User: A leucine in a helix of CbiX, a bacterial cobalamin biosynthesis protein, lies where the CDR1 and CDR3 loops of my nanobody meet the target.

The target sequence is: MAKLLFLGVHGSADPTNAAMPFIMANGAKQAGHEAQIVLANEAVDLLTGPVAENLVPFGWPPFKEILAETLAAKIPIHV

The starting nanobody is: QVQLVESGGGLAKPGGSLRLSCVATGTIYFIQPMGWYRQAPGKDRELVAEIDVKGTTNYADSVKGRFTISRDDAKNAVYLQMSDLKSEDTAVYYCNIEMLGIRGGLARLYDYWGQGTRVTVSS

How do they fit together?

Model: All structures and binding outcomes here are computed from modelled interfaces, not measured. Numbering is sequential along each chain, with no antibody scheme.

That leucine is target Leu47. Binder Phe30 hydrogen-bonds to it, backbone to backbone, and rests among target Ala52, Lys64, Leu67, Ala68 and Leu71. CDR2 meets target Lys64 and Glu65, while CDR3 covers Leu47 and Leu71 and follows the target's Pro76 to Val79 loop. This design is our first reference.

User: What happens with phenylalanine 30 to tryptophan, leucine 100 to isoleucine, glycine 105 to threonine and leucine 106 to phenylalanine in the binder?

Model: Predicted binding is greatly reduced. The original residues touch both the target's helices and its loop, but the variant has no reliable placement, so no single mutation can be blamed.

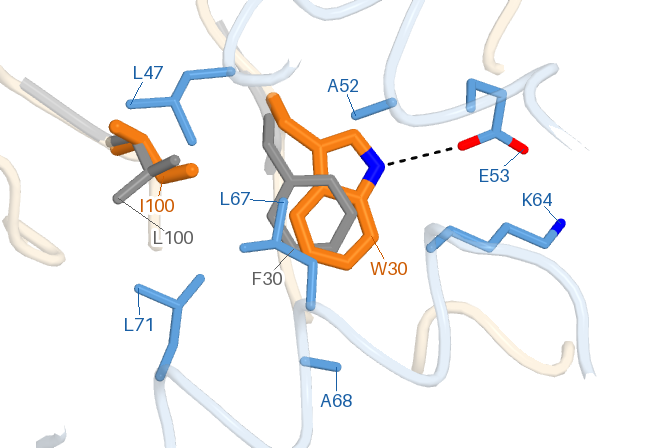
Phenylalanine 30 to tryptophan and leucine 100 to isoleucine, with old side chains gray, new ones orange, and target residues including Leu47 and Leu71 blue. In every panel, a dashed line is a polar contact in that particular model; a bond that most other predictions lack is treated as absent in the text.

User: And phenylalanine 30 to tryptophan with lysine 54 to aspartate?

Model: This is predicted to bind far worse, and its pose is uncertain. Binder Lys54 lies against target Glu65, so aspartate may introduce repulsion, while the larger ring may alter how CDR1 sits.

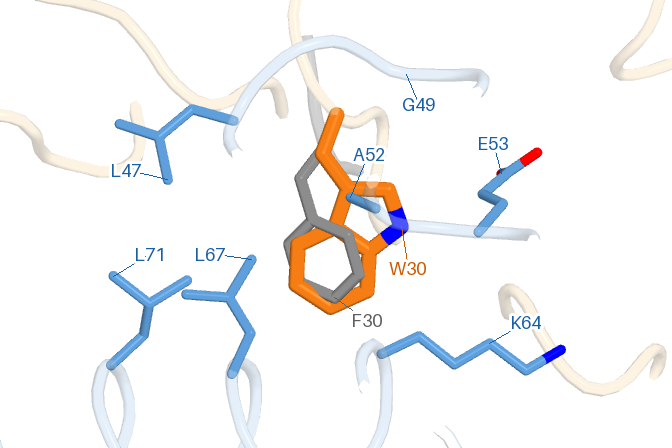
Phenylalanine 30 to tryptophan near target Leu47, Ala52, Lys64 and Leu67.

User: How about glutamine 32 to leucine, lysine 54 to arginine, glycine 101 to arginine and glycine 104 to proline?

Model: Predicted binding is much weaker. Leu32 reaches target Ala68 and Leu71, where glutamine only grazes Ala68, and Arg54 forms a salt bridge with target Glu65. However, binder Ile28 loses its backbone hydrogen bond to target Gly49, and Val53 leaves target Lys64. Positions 101 and 104 make no lasting contact either way, though replacing glycines may constrain CDR3.

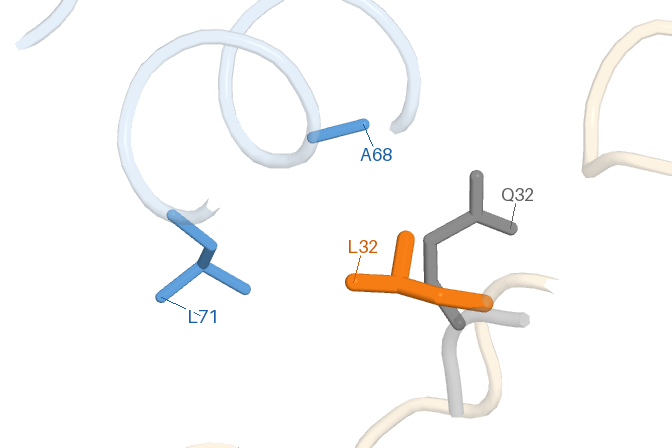
Glutamine 32 to leucine beside target Ala68 and Leu71.

User: What about glutamine 32 to proline and alanine 107 to glycine?

Model: The pair is predicted to be very damaging, and no dependable pose emerges. Ala107 contacts target Ile77 and bonds to its backbone. Glycine may loosen that pairing, and proline may distort CDR1.

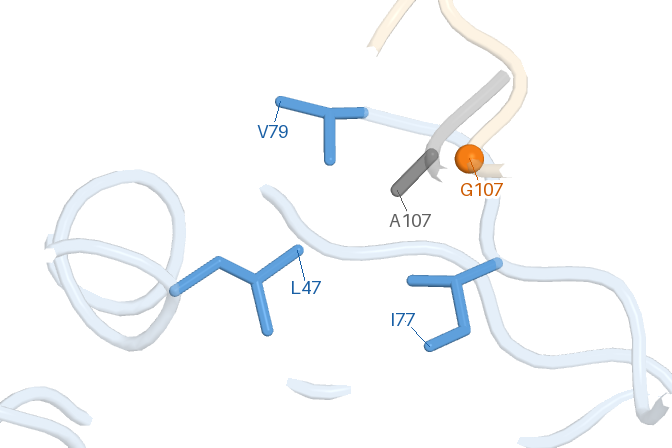
Alanine 107 to glycine near target Leu47, Ile77 and Val79.

User: And lysine 54 to threonine with leucine 100 to isoleucine?

Model: Predicted binding is improved, making this the reference. Thr54 still touches target Glu65, and Ile100 still covers target Leu47 and Leu71. Branching nearer the backbone might refine the fit, but these unchanged partners do not explain the gain.

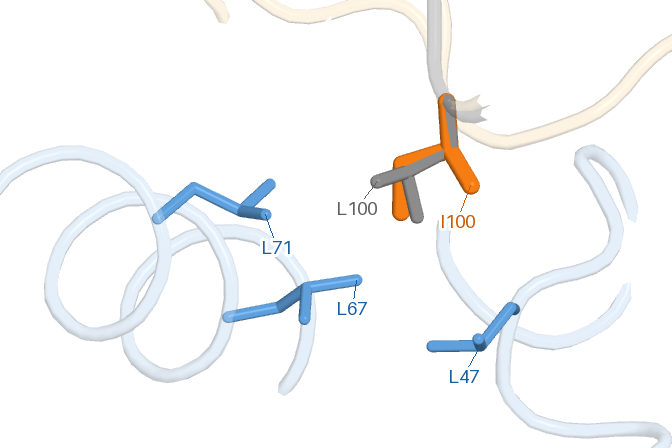
Leucine 100 to isoleucine beside target Leu47, Leu67 and Leu71.

User: What follows from tyrosine 29 to leucine, phenylalanine 30 to leucine, valine 53 to serine and leucine 109 to asparagine?

Model: Predicted binding is far weaker, with no trustworthy pose. CDR1 gives up the rings around target Leu47, while polar groups replace Val53 against target Lys64 and Leu109 against target Leu71. Lost hydrophobic coverage is a plausible cause.

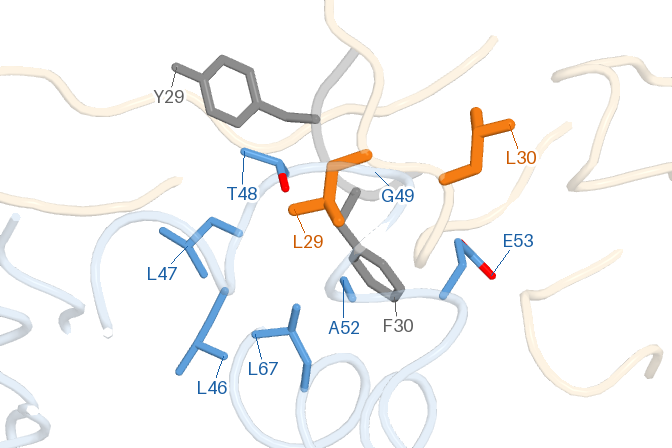
Phenylalanine 30 to leucine and tyrosine 29 to leucine, overlaid on the earlier pose near target Leu47, Thr48 and Ala52.

User: How do tyrosine 29 to aspartate and leucine 106 to isoleucine fare?

Model: The variant is predicted to bind much worse. Tyr29 lies across target Leu47 and Thr48, which aspartate only brushes, and a short charged group probably suits that surface poorly. Position 106 also keeps target His78 but loses Pro76.

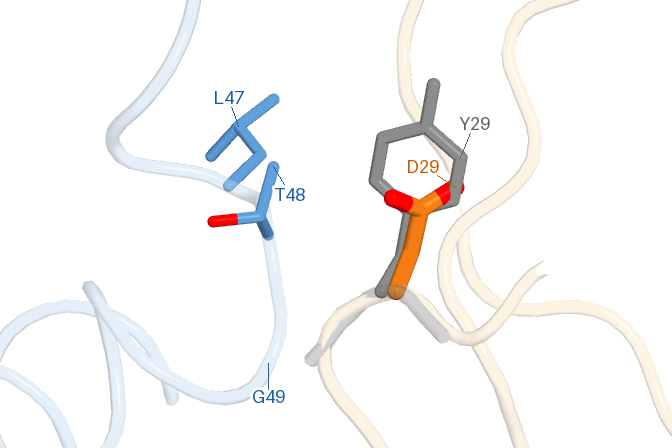
Tyrosine 29 to aspartate beside target Leu47, Thr48 and Gly49.

User: And glutamine 32 to tyrosine, isoleucine 100 to glutamine, isoleucine 102 to tryptophan and leucine 106 to glutamine?

Model: Predicted binding is sharply reduced, and the binder cannot be placed reliably. The glutamines put polar groups where aliphatic ones meet target Leu47, Leu71 and Pro76. The new rings might also crowd target Ala68 and Val79.

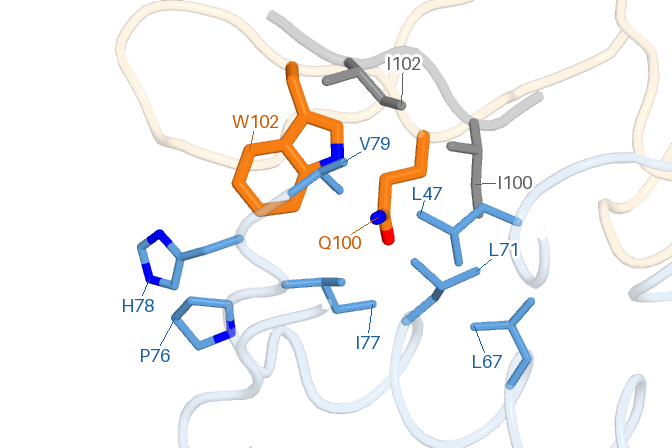
Isoleucine 100 to glutamine and isoleucine 102 to tryptophan, overlaid on the earlier pose near target Leu47, Leu71 and Val79.

User: What about isoleucine 28 to asparagine and glutamine 32 to asparagine?

Model: This step is predicted to be advantageous and becomes the reference. In CDR1, Asn28 keeps the backbone bond to target Gly49 and adds contact with Pro50, while the shorter Asn32 draws back from target Ala68. The added contact may help, but neither mutation is tested alone.

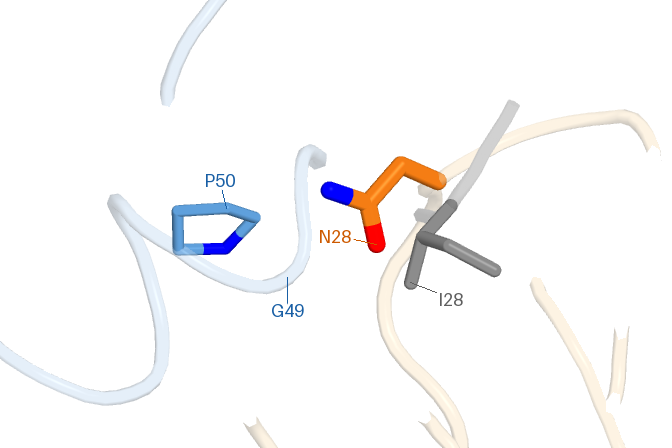
Isoleucine 28 to asparagine beside target Gly49 and Pro50.

User: And asparagine 28 to threonine with phenylalanine 30 to leucine?

Model: Predicted binding is much weaker. The backbone bonds survive, but Thr28 misses target Pro50 and Leu30 no longer reaches target Leu71. This suggests that side-chain reach matters alongside backbone pairing.

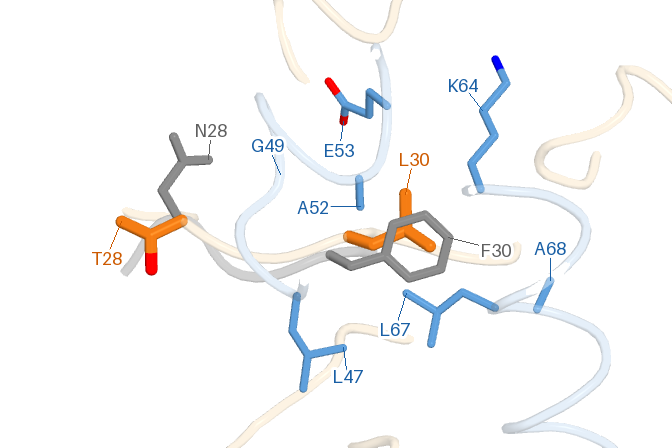
Phenylalanine 30 to leucine and asparagine 28 to threonine near target Leu47, Gly49, Ala52 and Leu67.

User: How about glycine 105 to histidine and leucine 109 to isoleucine?

Model: Predicted binding is essentially unchanged, so the reference stays. His105 retains the backbone pairing with target Val79 and adds a hydrogen bond to that backbone, without evident net benefit. Ile109 preserves the hydrophobic contact with target Leu71.

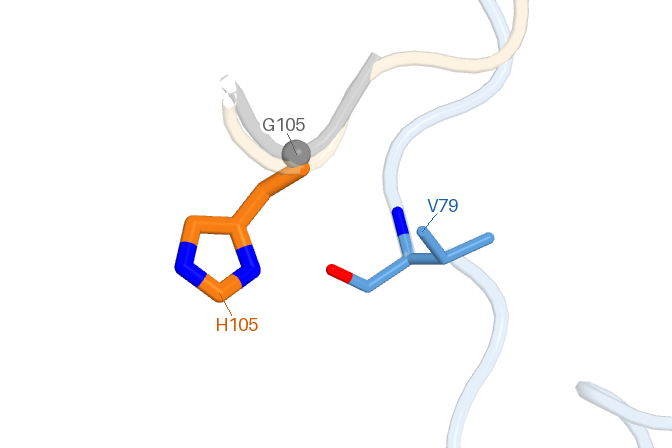
Glycine 105 to histidine beside target Val79.

User: What do isoleucine 100 to tyrosine and leucine 109 to glutamate do?

Model: They are predicted to be severely damaging, leaving the pose unresolved. Both original CDR3 residues lean on target Leu71. Tyrosine may be too bulky there, and burying glutamate against a leucine would be costly.

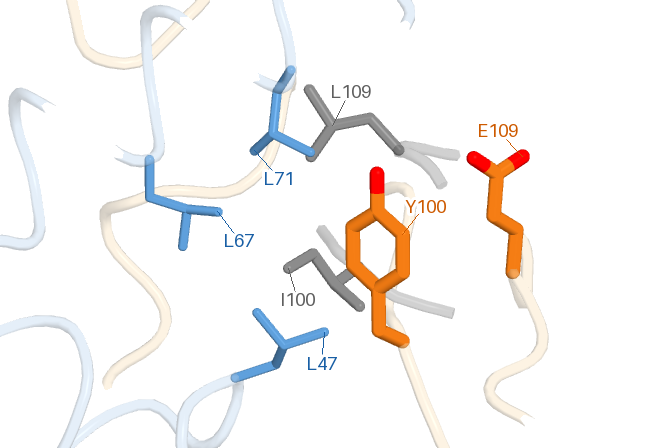
Isoleucine 100 to tyrosine and leucine 109 to glutamate near target Leu47, Leu67 and Leu71.

User: And threonine 54 to alanine with isoleucine 100 to alanine?

Model: This is predicted to bind far worse, with no settled placement. Alanine is probably too short to span target Leu47 and Leu71 as Ile100 does, and trimming Thr54 may weaken contact with target Glu65.

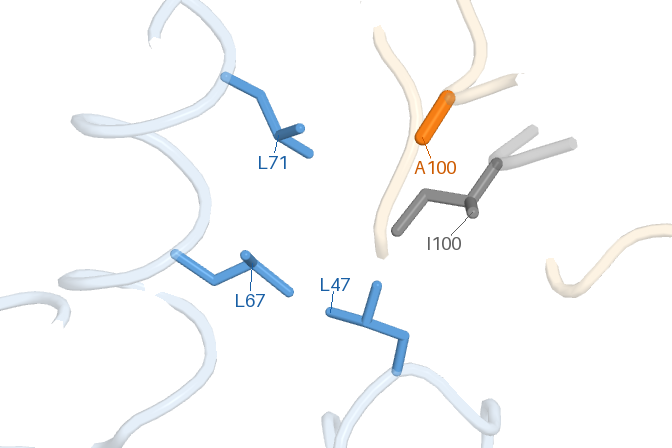
Isoleucine 100 to alanine near target Leu47, Leu67 and Leu71.

User: What about phenylalanine 30 to leucine and glycine 105 to leucine?

Model: Predicted binding is greatly reduced, and the geometry is uncertain. Position 105 can hold histidine beside target Val79, so suspicion falls more on losing the ring between the target's helices, although this step does not isolate it.

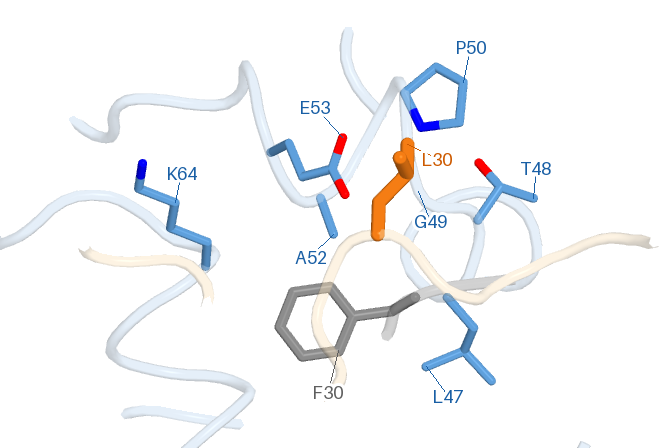
Phenylalanine 30 to leucine, overlaid on the earlier pose near target Leu47, Ala52 and Lys64.

User: And asparagine 28 to isoleucine with isoleucine 100 to proline?

Model: Predicted binding is far weaker, without a credible pose. Isoleucine at 28 lacks the target Pro50 contact in earlier designs, yet they still dock. Proline is the likelier problem, since it could bend CDR3 and uncover target Leu47 and Leu71.

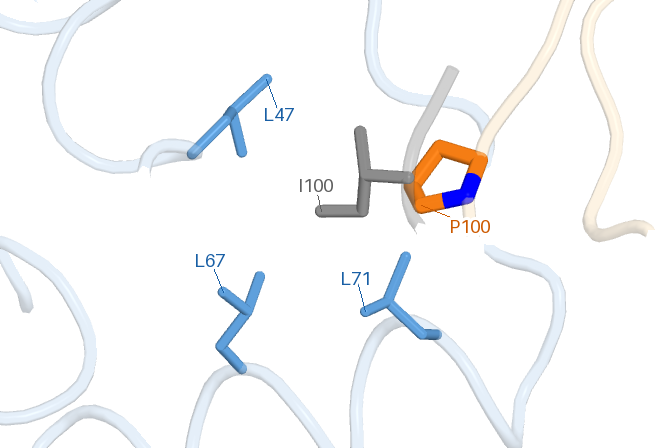
Isoleucine 100 to proline, overlaid on the earlier pose near target Leu47, Leu67 and Leu71.

User: How about tyrosine 29 to leucine, valine 53 to phenylalanine, threonine 54 to serine and glycine 105 to alanine?

Model: Together they are predicted to be very damaging. The binder loses its ring against target Leu47 and gains bulk where valine meets target Lys64. Either might matter, but without a reliable pose the cause remains open.

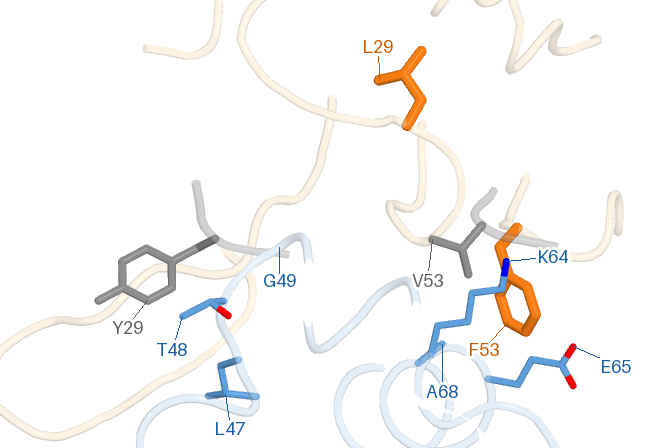
Valine 53 to phenylalanine and tyrosine 29 to leucine near target Leu47, Thr48, Lys64 and Glu65.

User: What happens with asparagine 28 to isoleucine and isoleucine 100 to leucine?

Model: Predicted binding is reduced. Ile28 keeps the bond to target Gly49 but loses Pro50, while Leu100 touches the same target leucines as before. This supports Asn28 and Ile100 as a pair without separating their contributions.

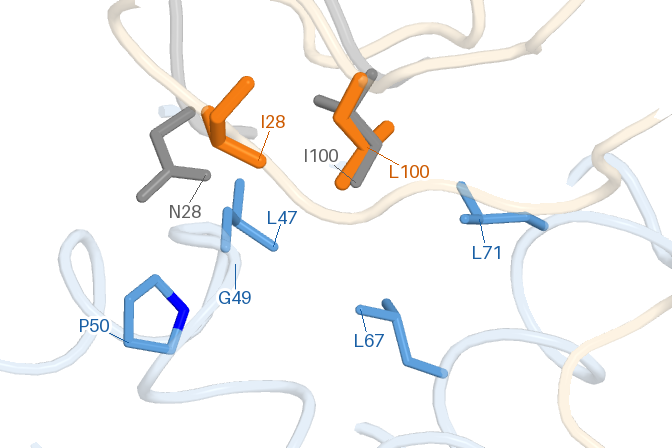
Isoleucine 100 to leucine and asparagine 28 to isoleucine near target Leu47, Gly49, Pro50 and Leu71.

User: And proline 33 to leucine, threonine 54 to lysine, glycine 55 to arginine and methionine 99 to glycine?

Model: Predicted binding is stronger, and this becomes the reference. Lys54 touches target Glu65 as threonine does, now with a complementary charge, but Arg55 brings a like charge near target Lys64. Positions 33 and 99 have no persistent target contact before or after. The contacts do not explain the gain, which might come from altered loop shape.

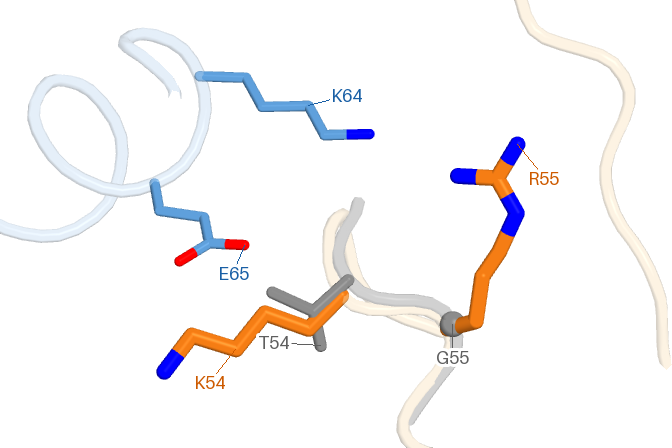
Threonine 54 to lysine and glycine 55 to arginine beside target Lys64 and Glu65.

User: What about phenylalanine 30 to tryptophan and alanine 107 to valine?

Model: The variant is predicted to bind much worse. Trp30 adds target Ala68 and Val107 adds target Leu47, with backbone bonds intact, but binder Leu106 loses target His78. The extra bulk may shift CDR3, so added contact need not mean a better fit.

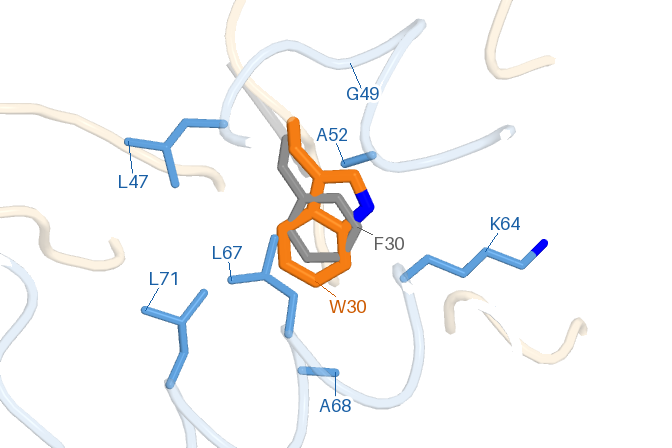
Phenylalanine 30 to tryptophan among target Ala52, Lys64, Leu67, Ala68 and Leu71.

User: Which design is best overall?

Model: The reference that introduces Arg55 is best, and is predicted to bind far better than the start. It carries Asn28, Asn32, Leu33, Arg55, Gly99 and Ile100, with Lys54 restored, and its interface is modelled with confidence.

Its sequence is: QVQLVESGGGLAKPGGSLRLSCVATGTNYFINLMGWYRQAPGKDRELVAEIDVKRTTNYADSVKGRFTISRDDAKNAVYLQMSDLKSEDTAVYYCNIEGIGIRGGLARLYDYWGQGTRVTVSS

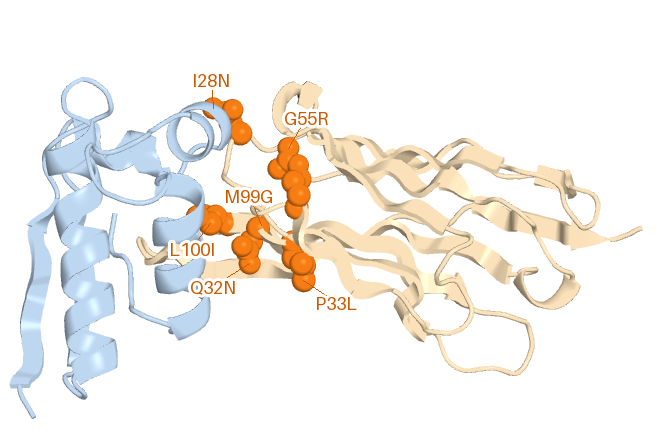
The whole final complex, with the target pale blue, the binder pale orange and side chains that differ from the start as orange spheres.

User: What does this target want from a binder?

Model: The predictions favor closely sized hydrophobic groups around target Leu47 and Leu71: tyrosine at binder position 29, phenylalanine at 30, isoleucine at 100, and leucine or isoleucine at 109. Backbone hydrogen bonds flank this patch, joining binder 28 and 30 to target Gly49 and Leu47, and binder 105 and 107 to target Val79 and Ile77. The favored design also has asparagine at 28, a small alanine at 107, Ile102 and Leu106 along the target's loop, and Val53 and Lys54 by target Glu65.

They disfavor replacing Phe30 with leucine or tryptophan, removing the ring at 29, putting polar residues at 100 or 109, and using alanine or proline at 100. Each preference is an inference, because every step combines mutations.